Biochemist: How does a small helical binder cover a patch where exposed phenylalanines and aliphatic side chains sit beside charged groups that need water or a partner? That is the problem posed by this putative anti-sigma-B factor antagonist (anti-anti-sigma-B factor) from Legionella.

The target sequence is MKINAFKPSSEMTFSTVQVDRERLVKYVRETTGDVIKLDLSEVTHCDSAGLALLIEAKRLSTQRSKVCQVEDMPKAVHALAEFCGVDGILNKNEINPM

The starting design, a 66-residue minibinder, is MKDIDLENLSDEELRSLLLKEVMNQYEMITDDEEYVEKFESLMKKKLKKAHRRDLIAHIEEFRKAA

Backbone model:
């Protein structure tokens, strides 16, 4: 049985991003549908490495011709994404959001 | 670079430092040059408009996670 959504660590930061990337690669590989869902509802802290993980999720999904949907993005994560200029990429729900 | 007193850096030095620290992390996560270049370009553009206090705050947050 496959997980319905991927949940990153509650702290999406430099210290967690490599482990979470390994989990993400496995999730994307094992997901059989056309949609990769990222559930951010438990995220309490995010730095720029955490944003990089979200962009990597979009890239990995695109490689497999899947749509990556980011759900329940906390306001702090959205504000950081806007600061870094990637909010458009993260908010698009299409195969190649670039 | 971690021990540099940020209050003594110019705005351009702060932008370059923050960009370098973030891009080092992103390049460790992905090896796709197209995505790396796009992310860097978007961030550079936004950082030119960022207030100095926000640059410092984000550098300090990044360093706490390291």
């Amino acid at each position: 049985m496959k997980i319905n959504a991927f949940k990153p660590s509650s702290e999406m930061t430099f210290s967690t991003v490599q482990v979470d990337r390994e989990r993400l690669v496995k999730y994307v590989r094992e997901t059989t549908g056309d949609v990769i869902k990222l559930d951010l509802s438990e995220v309490t802290h995010c730095d720029s490495a955490g944003l990089a993980l979200l962009i990597e999720a979009k890239r990995l999904s695109t490689q497999r011709s899947k749509v990556c949907q980011v759900e329940d993005m906390p306001k702090a994560v959205h504000a950081l994404a806007e600061f870094c200029g990637v909010d458009g990429i993260l908010n698009k729900n299409e195969i190649n959001p670039m | 670079m971690k021990d540099i007193d940020l209050e003594n850096l110019s705005d351009e030095e702060l932008r370059s430092l923050l960009l370098k620290e973030v891009m080092n992390q992103y390049e460790m996560i992905t090896d796709d040059e197209e995505y790396v270049e796009k992310f860097e370009s978007l961030m550079k553009k936004k950082l030119k408009k960022a207030h100095r206090r926000d640059l410092i705050a984000h550098i300090e947050e990044f360093r706490k996670a390291a």

Structural biologist: Every structure and outcome here is computed, and none is measured. We compare each candidate with the reference, the best design so far.

Biochemist: Begin with the binder edits I29N, K46N and E61Q.

Structural biologist: Computed binding goes down sharply. In the reference, I29 on helix 1 nestles against the target's V17, R21, A52 and E56, K46 on helix 2 lies along its F83, C84 and G85, and E61 on helix 3 hydrogen-bonds to its H45. The candidate has no reliable pose. Burying an amide in place of isoleucine could be costly, but the edits cannot be separated.

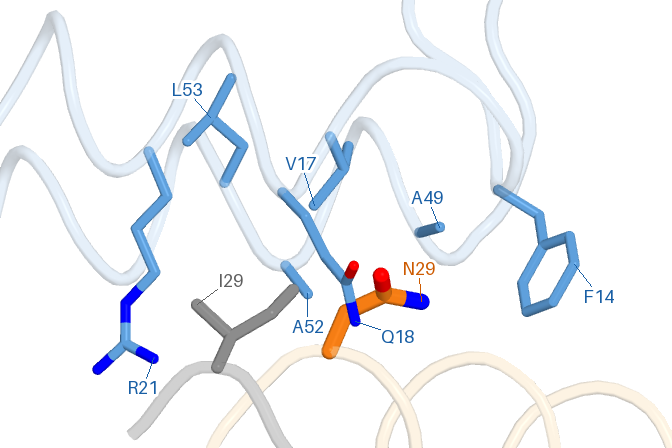
Binder edit I29N near target V17, R21 and A52, with the old side chain gray, the new one orange and target residues blue. Dashes in these pictures mark polar contacts in a single prediction; some don't hold up in repeat predictions, and the text doesn't count them.

Biochemist: What about Q25M with E61D?

Structural biologist: Predicted affinity falls steeply, and the binder's placement becomes uncertain. Its Q25, on helix 1, rests against the target's F14 and A49. Methionine gives up the polar amide, while aspartate shortens the reach toward target H45. Either might matter.

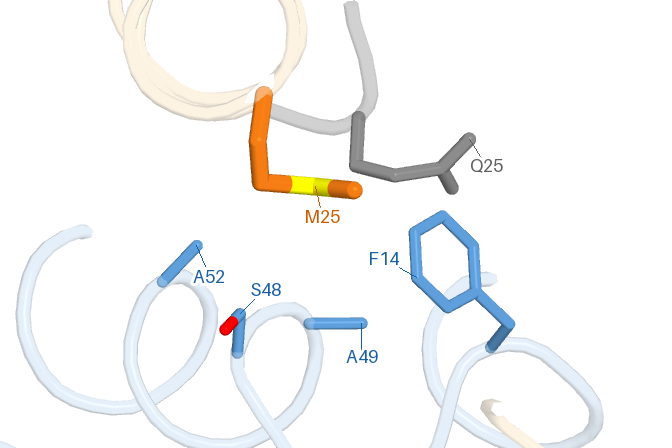
Binder edit Q25M beside target F14, S48 and A49.

Biochemist: And A50M with E61A?

Structural biologist: That pair is predicted to be strongly deleterious. The binder's A50 sits in a loop against target F83, where methionine may not fit, and A61 cannot offer a side-chain hydrogen bond to target H45. Without a trustworthy pose, both explanations are guesses.

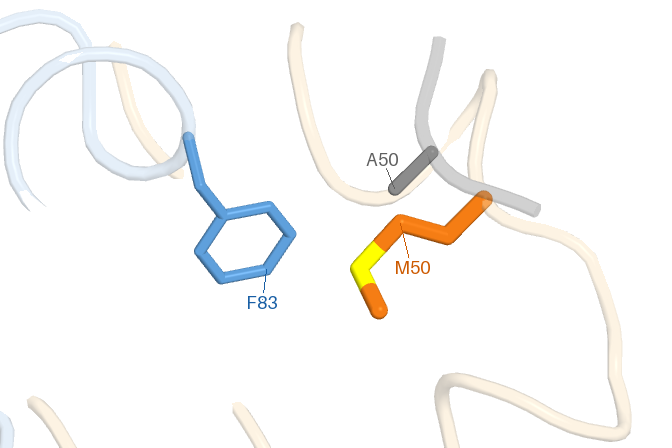
Binder edit A50M beside target F83.

Biochemist: How do Y35H, A50I and L55I fare?

Structural biologist: Computed binding drops a long way, again with no dependable pose. The binder's Y35, on helix 2, spans the target's I55, R59 and M98, and histidine is smaller and more polar. The other edits put beta-branched side chains near target F83, which binder A50 contacts and L55 only grazes.

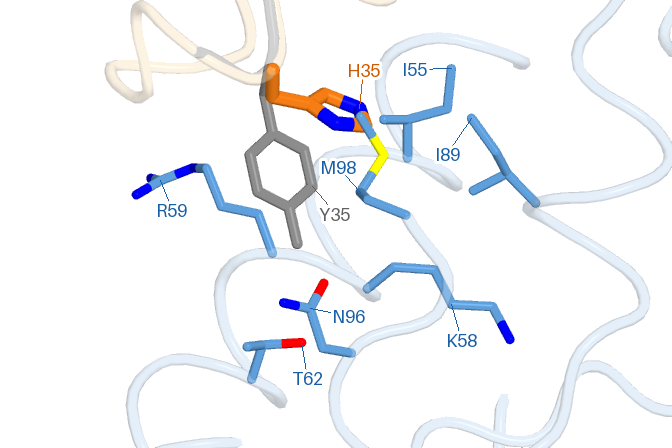
Binder edit Y35H, overlaid on the reference pose, near target I55, R59 and M98.

Biochemist: Take I29T, L42F and D54N.

Structural biologist: Predicted affinity falls heavily, and no convincing complex emerges. Threonine brings a hydroxyl toward target V17 and A52. Phenylalanine adds bulk where the binder's L42, on helix 2, meets target G85 and I89. Binder D54 only skims target F83. No single edit can be blamed.

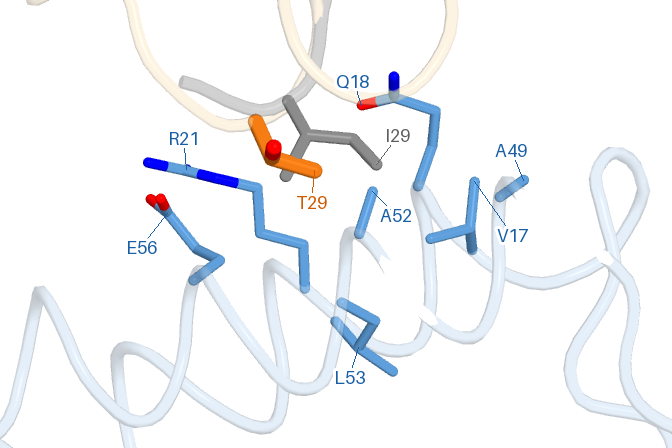
Binder edit I29T, overlaid on the reference pose, near target V17, R21 and A52.

Biochemist: What happens with D32L, L42F and L47I?

Structural biologist: They are predicted to be highly deleterious, leaving the pose unresolved. Leucine cannot keep the salt bridge from the binder's loop residue D32 to target R59, and L47I reshapes a helix 2 contact with target F83. L42F recurs, so crowding is plausible but unproven.

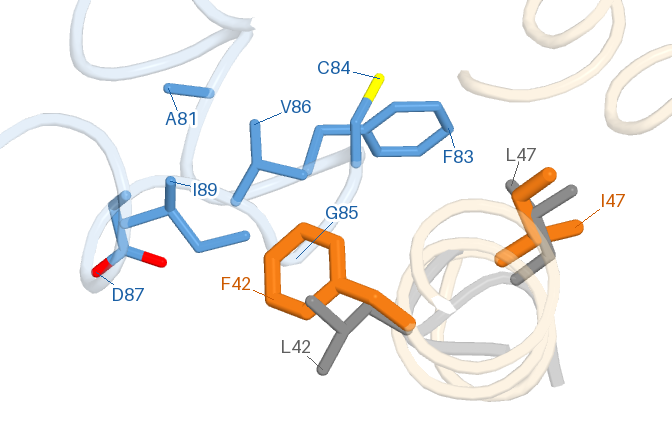
Binder edits L42F and L47I, overlaid on the reference pose, near target F83, G85 and I89.

Biochemist: Now I29V, D32S and K46Q.

Structural biologist: Computed binding goes up, and this becomes the reference. The binder's V29 still meets target V17, A52 and E56 and keeps the backbone hydrogen bond to R21. S32 stays against target R59 without the salt bridge, and Q46 adds a hydrogen bond to the backbone of target E82. Binder Q25 now bonds to target S48, while binder M28 engages target F14 and Q18. Credit belongs to the set, which gains despite also losing the bond from binder E61 to target H45.

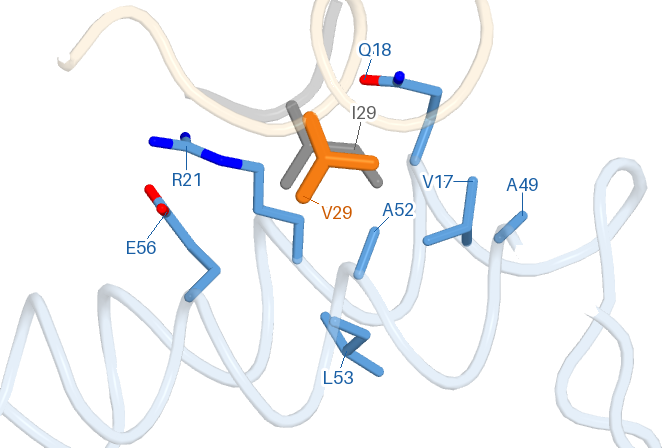
Binder edit I29V among target V17, R21, A52 and E56.

Biochemist: What does T30H do alone?

Structural biologist: Predicted affinity falls markedly. T30, in the loop after binder helix 1, hydrogen-bonds to the target's E56 and R59. Histidine keeps only the E56 bond, while pressing against both residues and target A52 and I55. Binder V29 shifts, and L42 loses target I89. The ring touches more surface, but probably disturbs how the helices sit.

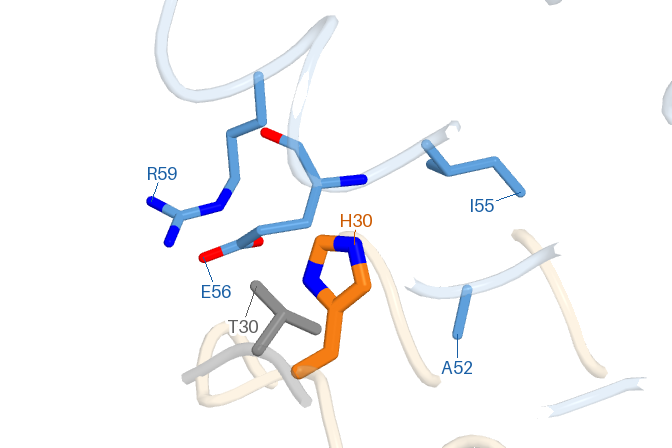
Binder edit T30H near target A52, I55, E56 and R59.

Biochemist: And M28D?

Structural biologist: It is predicted to be deleterious. The backbone hydrogen bond from this helix 1 position to target Q18 survives, but the contact with target F14 disappears. A short carboxylate is presumably a poor substitute for methionine against an aromatic ring, even though binder F62 picks up contact with target S48.

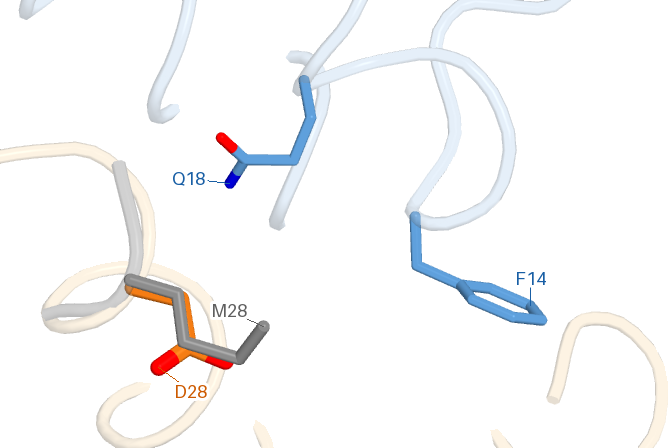
Binder edit M28D beside target F14 and Q18.

Biochemist: How about Q46N?

Structural biologist: Computed binding is essentially unchanged, so the reference keeps glutamine. Asparagine still bonds to the backbone of target E82 and lies on C84 and G85, and it trades packing on F83 for a hydrogen bond to that residue's backbone. Either amide seems to suit this edge.

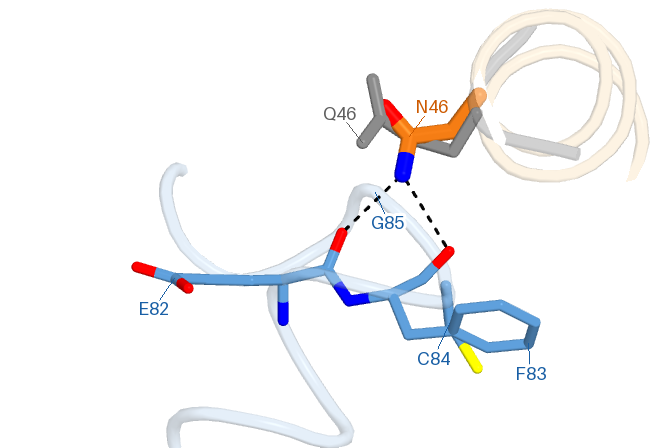
Binder edit Q46N beside target E82, F83, C84 and G85.

Biochemist: What comes of F62H?

Structural biologist: Predicted affinity rises, and the edit joins the reference. Phenylalanine on binder helix 3 only brushes target S48, whereas histidine hydrogen-bonds to it. A polar ring is likely a better neighbor for a serine hydroxyl.

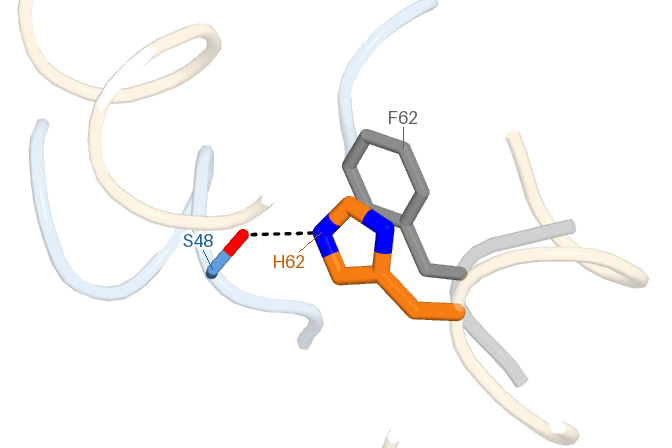
Binder edit F62H beside target S48.

Biochemist: Consider Q25S with L47F.

Structural biologist: Computed binding goes down. The binder's S25 still bonds to target S48 and touches A49, but lacks glutamine's hydrogen bond to the A49 backbone. F47 meets target F83 just as leucine does, and binder Y35 slips off target I55. Serine's shorter reach may contribute, though the ring could too.

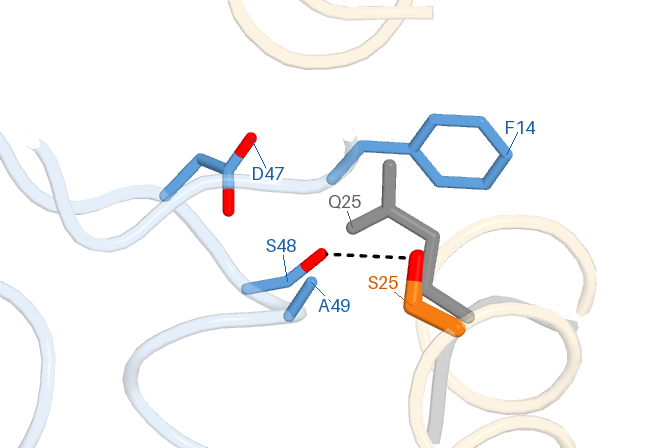
Binder edit Q25S near target F14, S48 and A49.

Biochemist: And Y35M?

Structural biologist: That edit is predicted to be severely deleterious. Methionine retains target R59 but loses I55 and M98. Along binder helix 2, K38 also leaves target M98 and L42 leaves target I89. Tyrosine's broad, rigid ring appears to support this whole stretch.

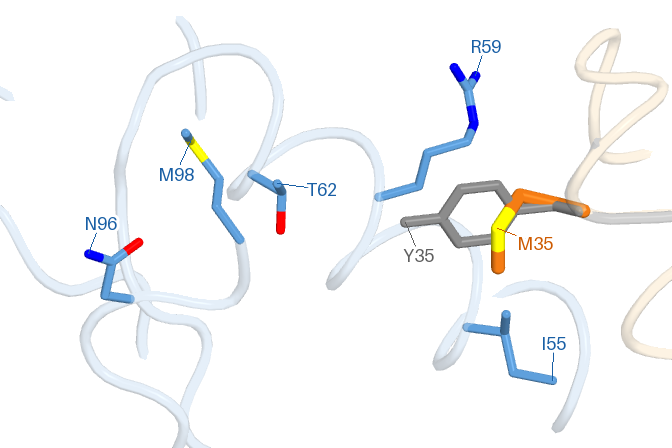
Binder edit Y35M near target I55, R59 and M98.

Biochemist: What about F39L with L42I?

Structural biologist: Predicted affinity rises substantially, and both edits enter the reference. On binder helix 2, F39 contacts target L51, I55 and V86, while L39 keeps only I55. I42 rests on target G85 in place of V86 and I89. Binder Q25 and Y26 settle against target S48, with Q25 bonding to its backbone, although Y26 leaves target I55, and V29 and T30 leave target E56. Perhaps the more compact pair lets helix 1 seat better, but the contacts do not fully explain the gain.

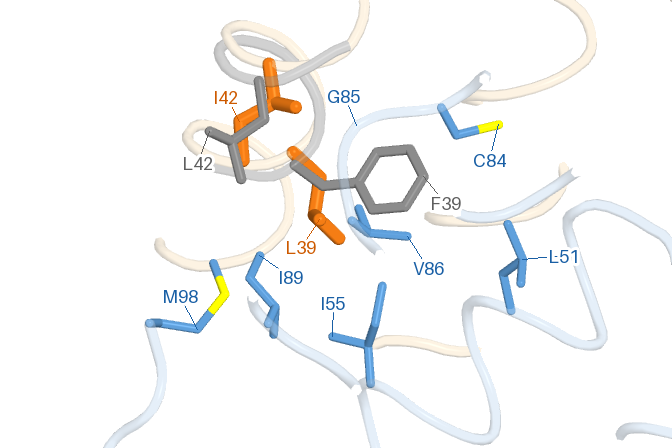
Binder edits F39L and L42I near target L51, I55, G85, V86 and I89.

Biochemist: How do Y26W, D31N and M43F compare?

Structural biologist: Computed binding goes down considerably. On binder helix 1, W26 keeps target A52, reaches C84 and bonds to the S48 backbone, but its neighbor Q25 loses its hold on that serine. Binder N31 preserves the loop's backbone bonds to target E56 and R59, and F43, like methionine, lies on target F83 and C84. The larger rings may crowd the interface, though neither is isolated.

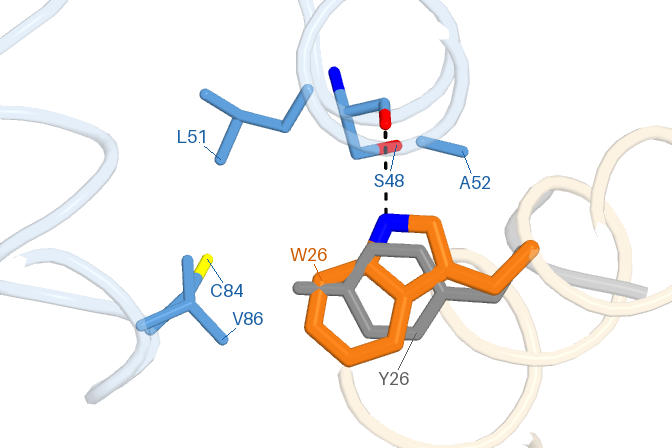
Binder edit Y26W near target S48, A52 and C84.

Biochemist: And Q25S with L47F on the present reference?

Structural biologist: Predicted affinity falls sharply. The binder's S25 bonds to target S48 and touches F14, but glutamine's bonds to the S48 and A49 backbone are gone. F47 adds target C84 to its F83 contact. Binder Y26, V29 and T30 regain earlier contacts, while Y26 leaves target S48 and D31 loses its bonds to target E56 and R59. The pair seems to undo the new seating.

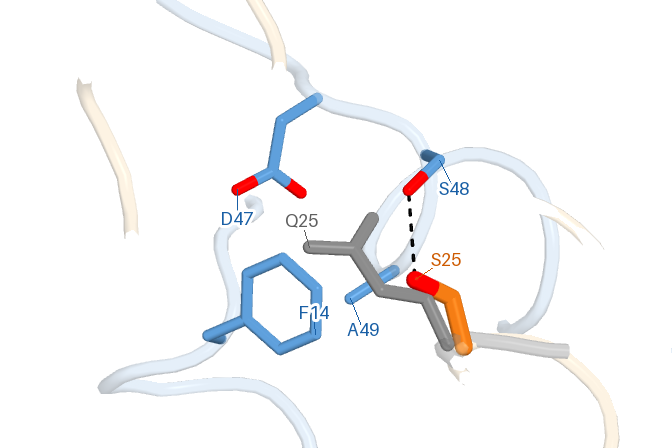
Binder edit Q25S near target F14, D47, S48 and A49.

Biochemist: Which design stands best overall?

Structural biologist: The one carrying I29V, D32S, F39L, I42 from L42I, K46Q and F62H. Its computed binding is far above the start's, and its interface is confidently modelled, although the bond from binder H62 to target S48 no longer appears.

Its sequence is MKDIDLENLSDEELRSLLLKEVMNQYEMVTDSEEYVEKLESIMKKQLKKAHRRDLIAHIEEHRKAA

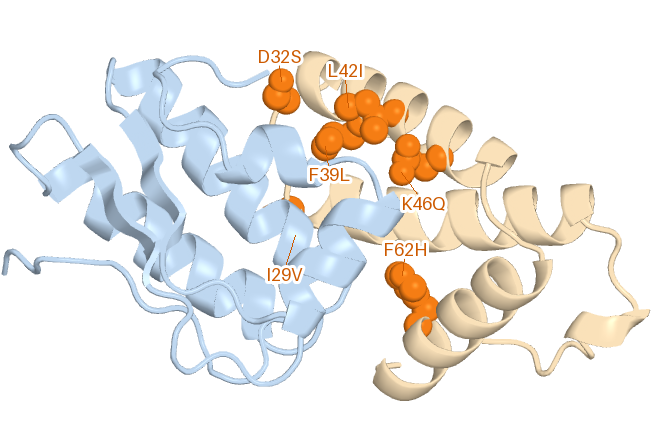
The final complex, with the target pale blue, the binder pale orange and side chains that differ from the start as orange spheres.

Biochemist: So what does this target want from a binder?

Structural biologist: The predictions favor nonpolar cover of modest size, edged with hydrogen bonds. On the binder, that means M28 against target F14, V29 against target V17 and A52, and the Y35 ring across target I55, R59 and M98. Compact aliphatic residues at binder 39 and 42 are favored as a pair, while L18, M43, L47, A50 and H58 surround target F83. Binder Q25 and Y26 engage target S48, an amide of either length at 46 meets the target's E82 backbone, and histidine is preferred to phenylalanine at 62. The best design manages without a salt bridge from binder 32 to target R59.

The clearest things to avoid in the binder are histidine at 30, aspartate at 28 and methionine at 35. Polar residues at 29, serine at 25, replacements for E61 and extra bulk at 26, 42, 43, 47 or 50 are also disfavored, but only in combination with other edits, so those warnings are less certain.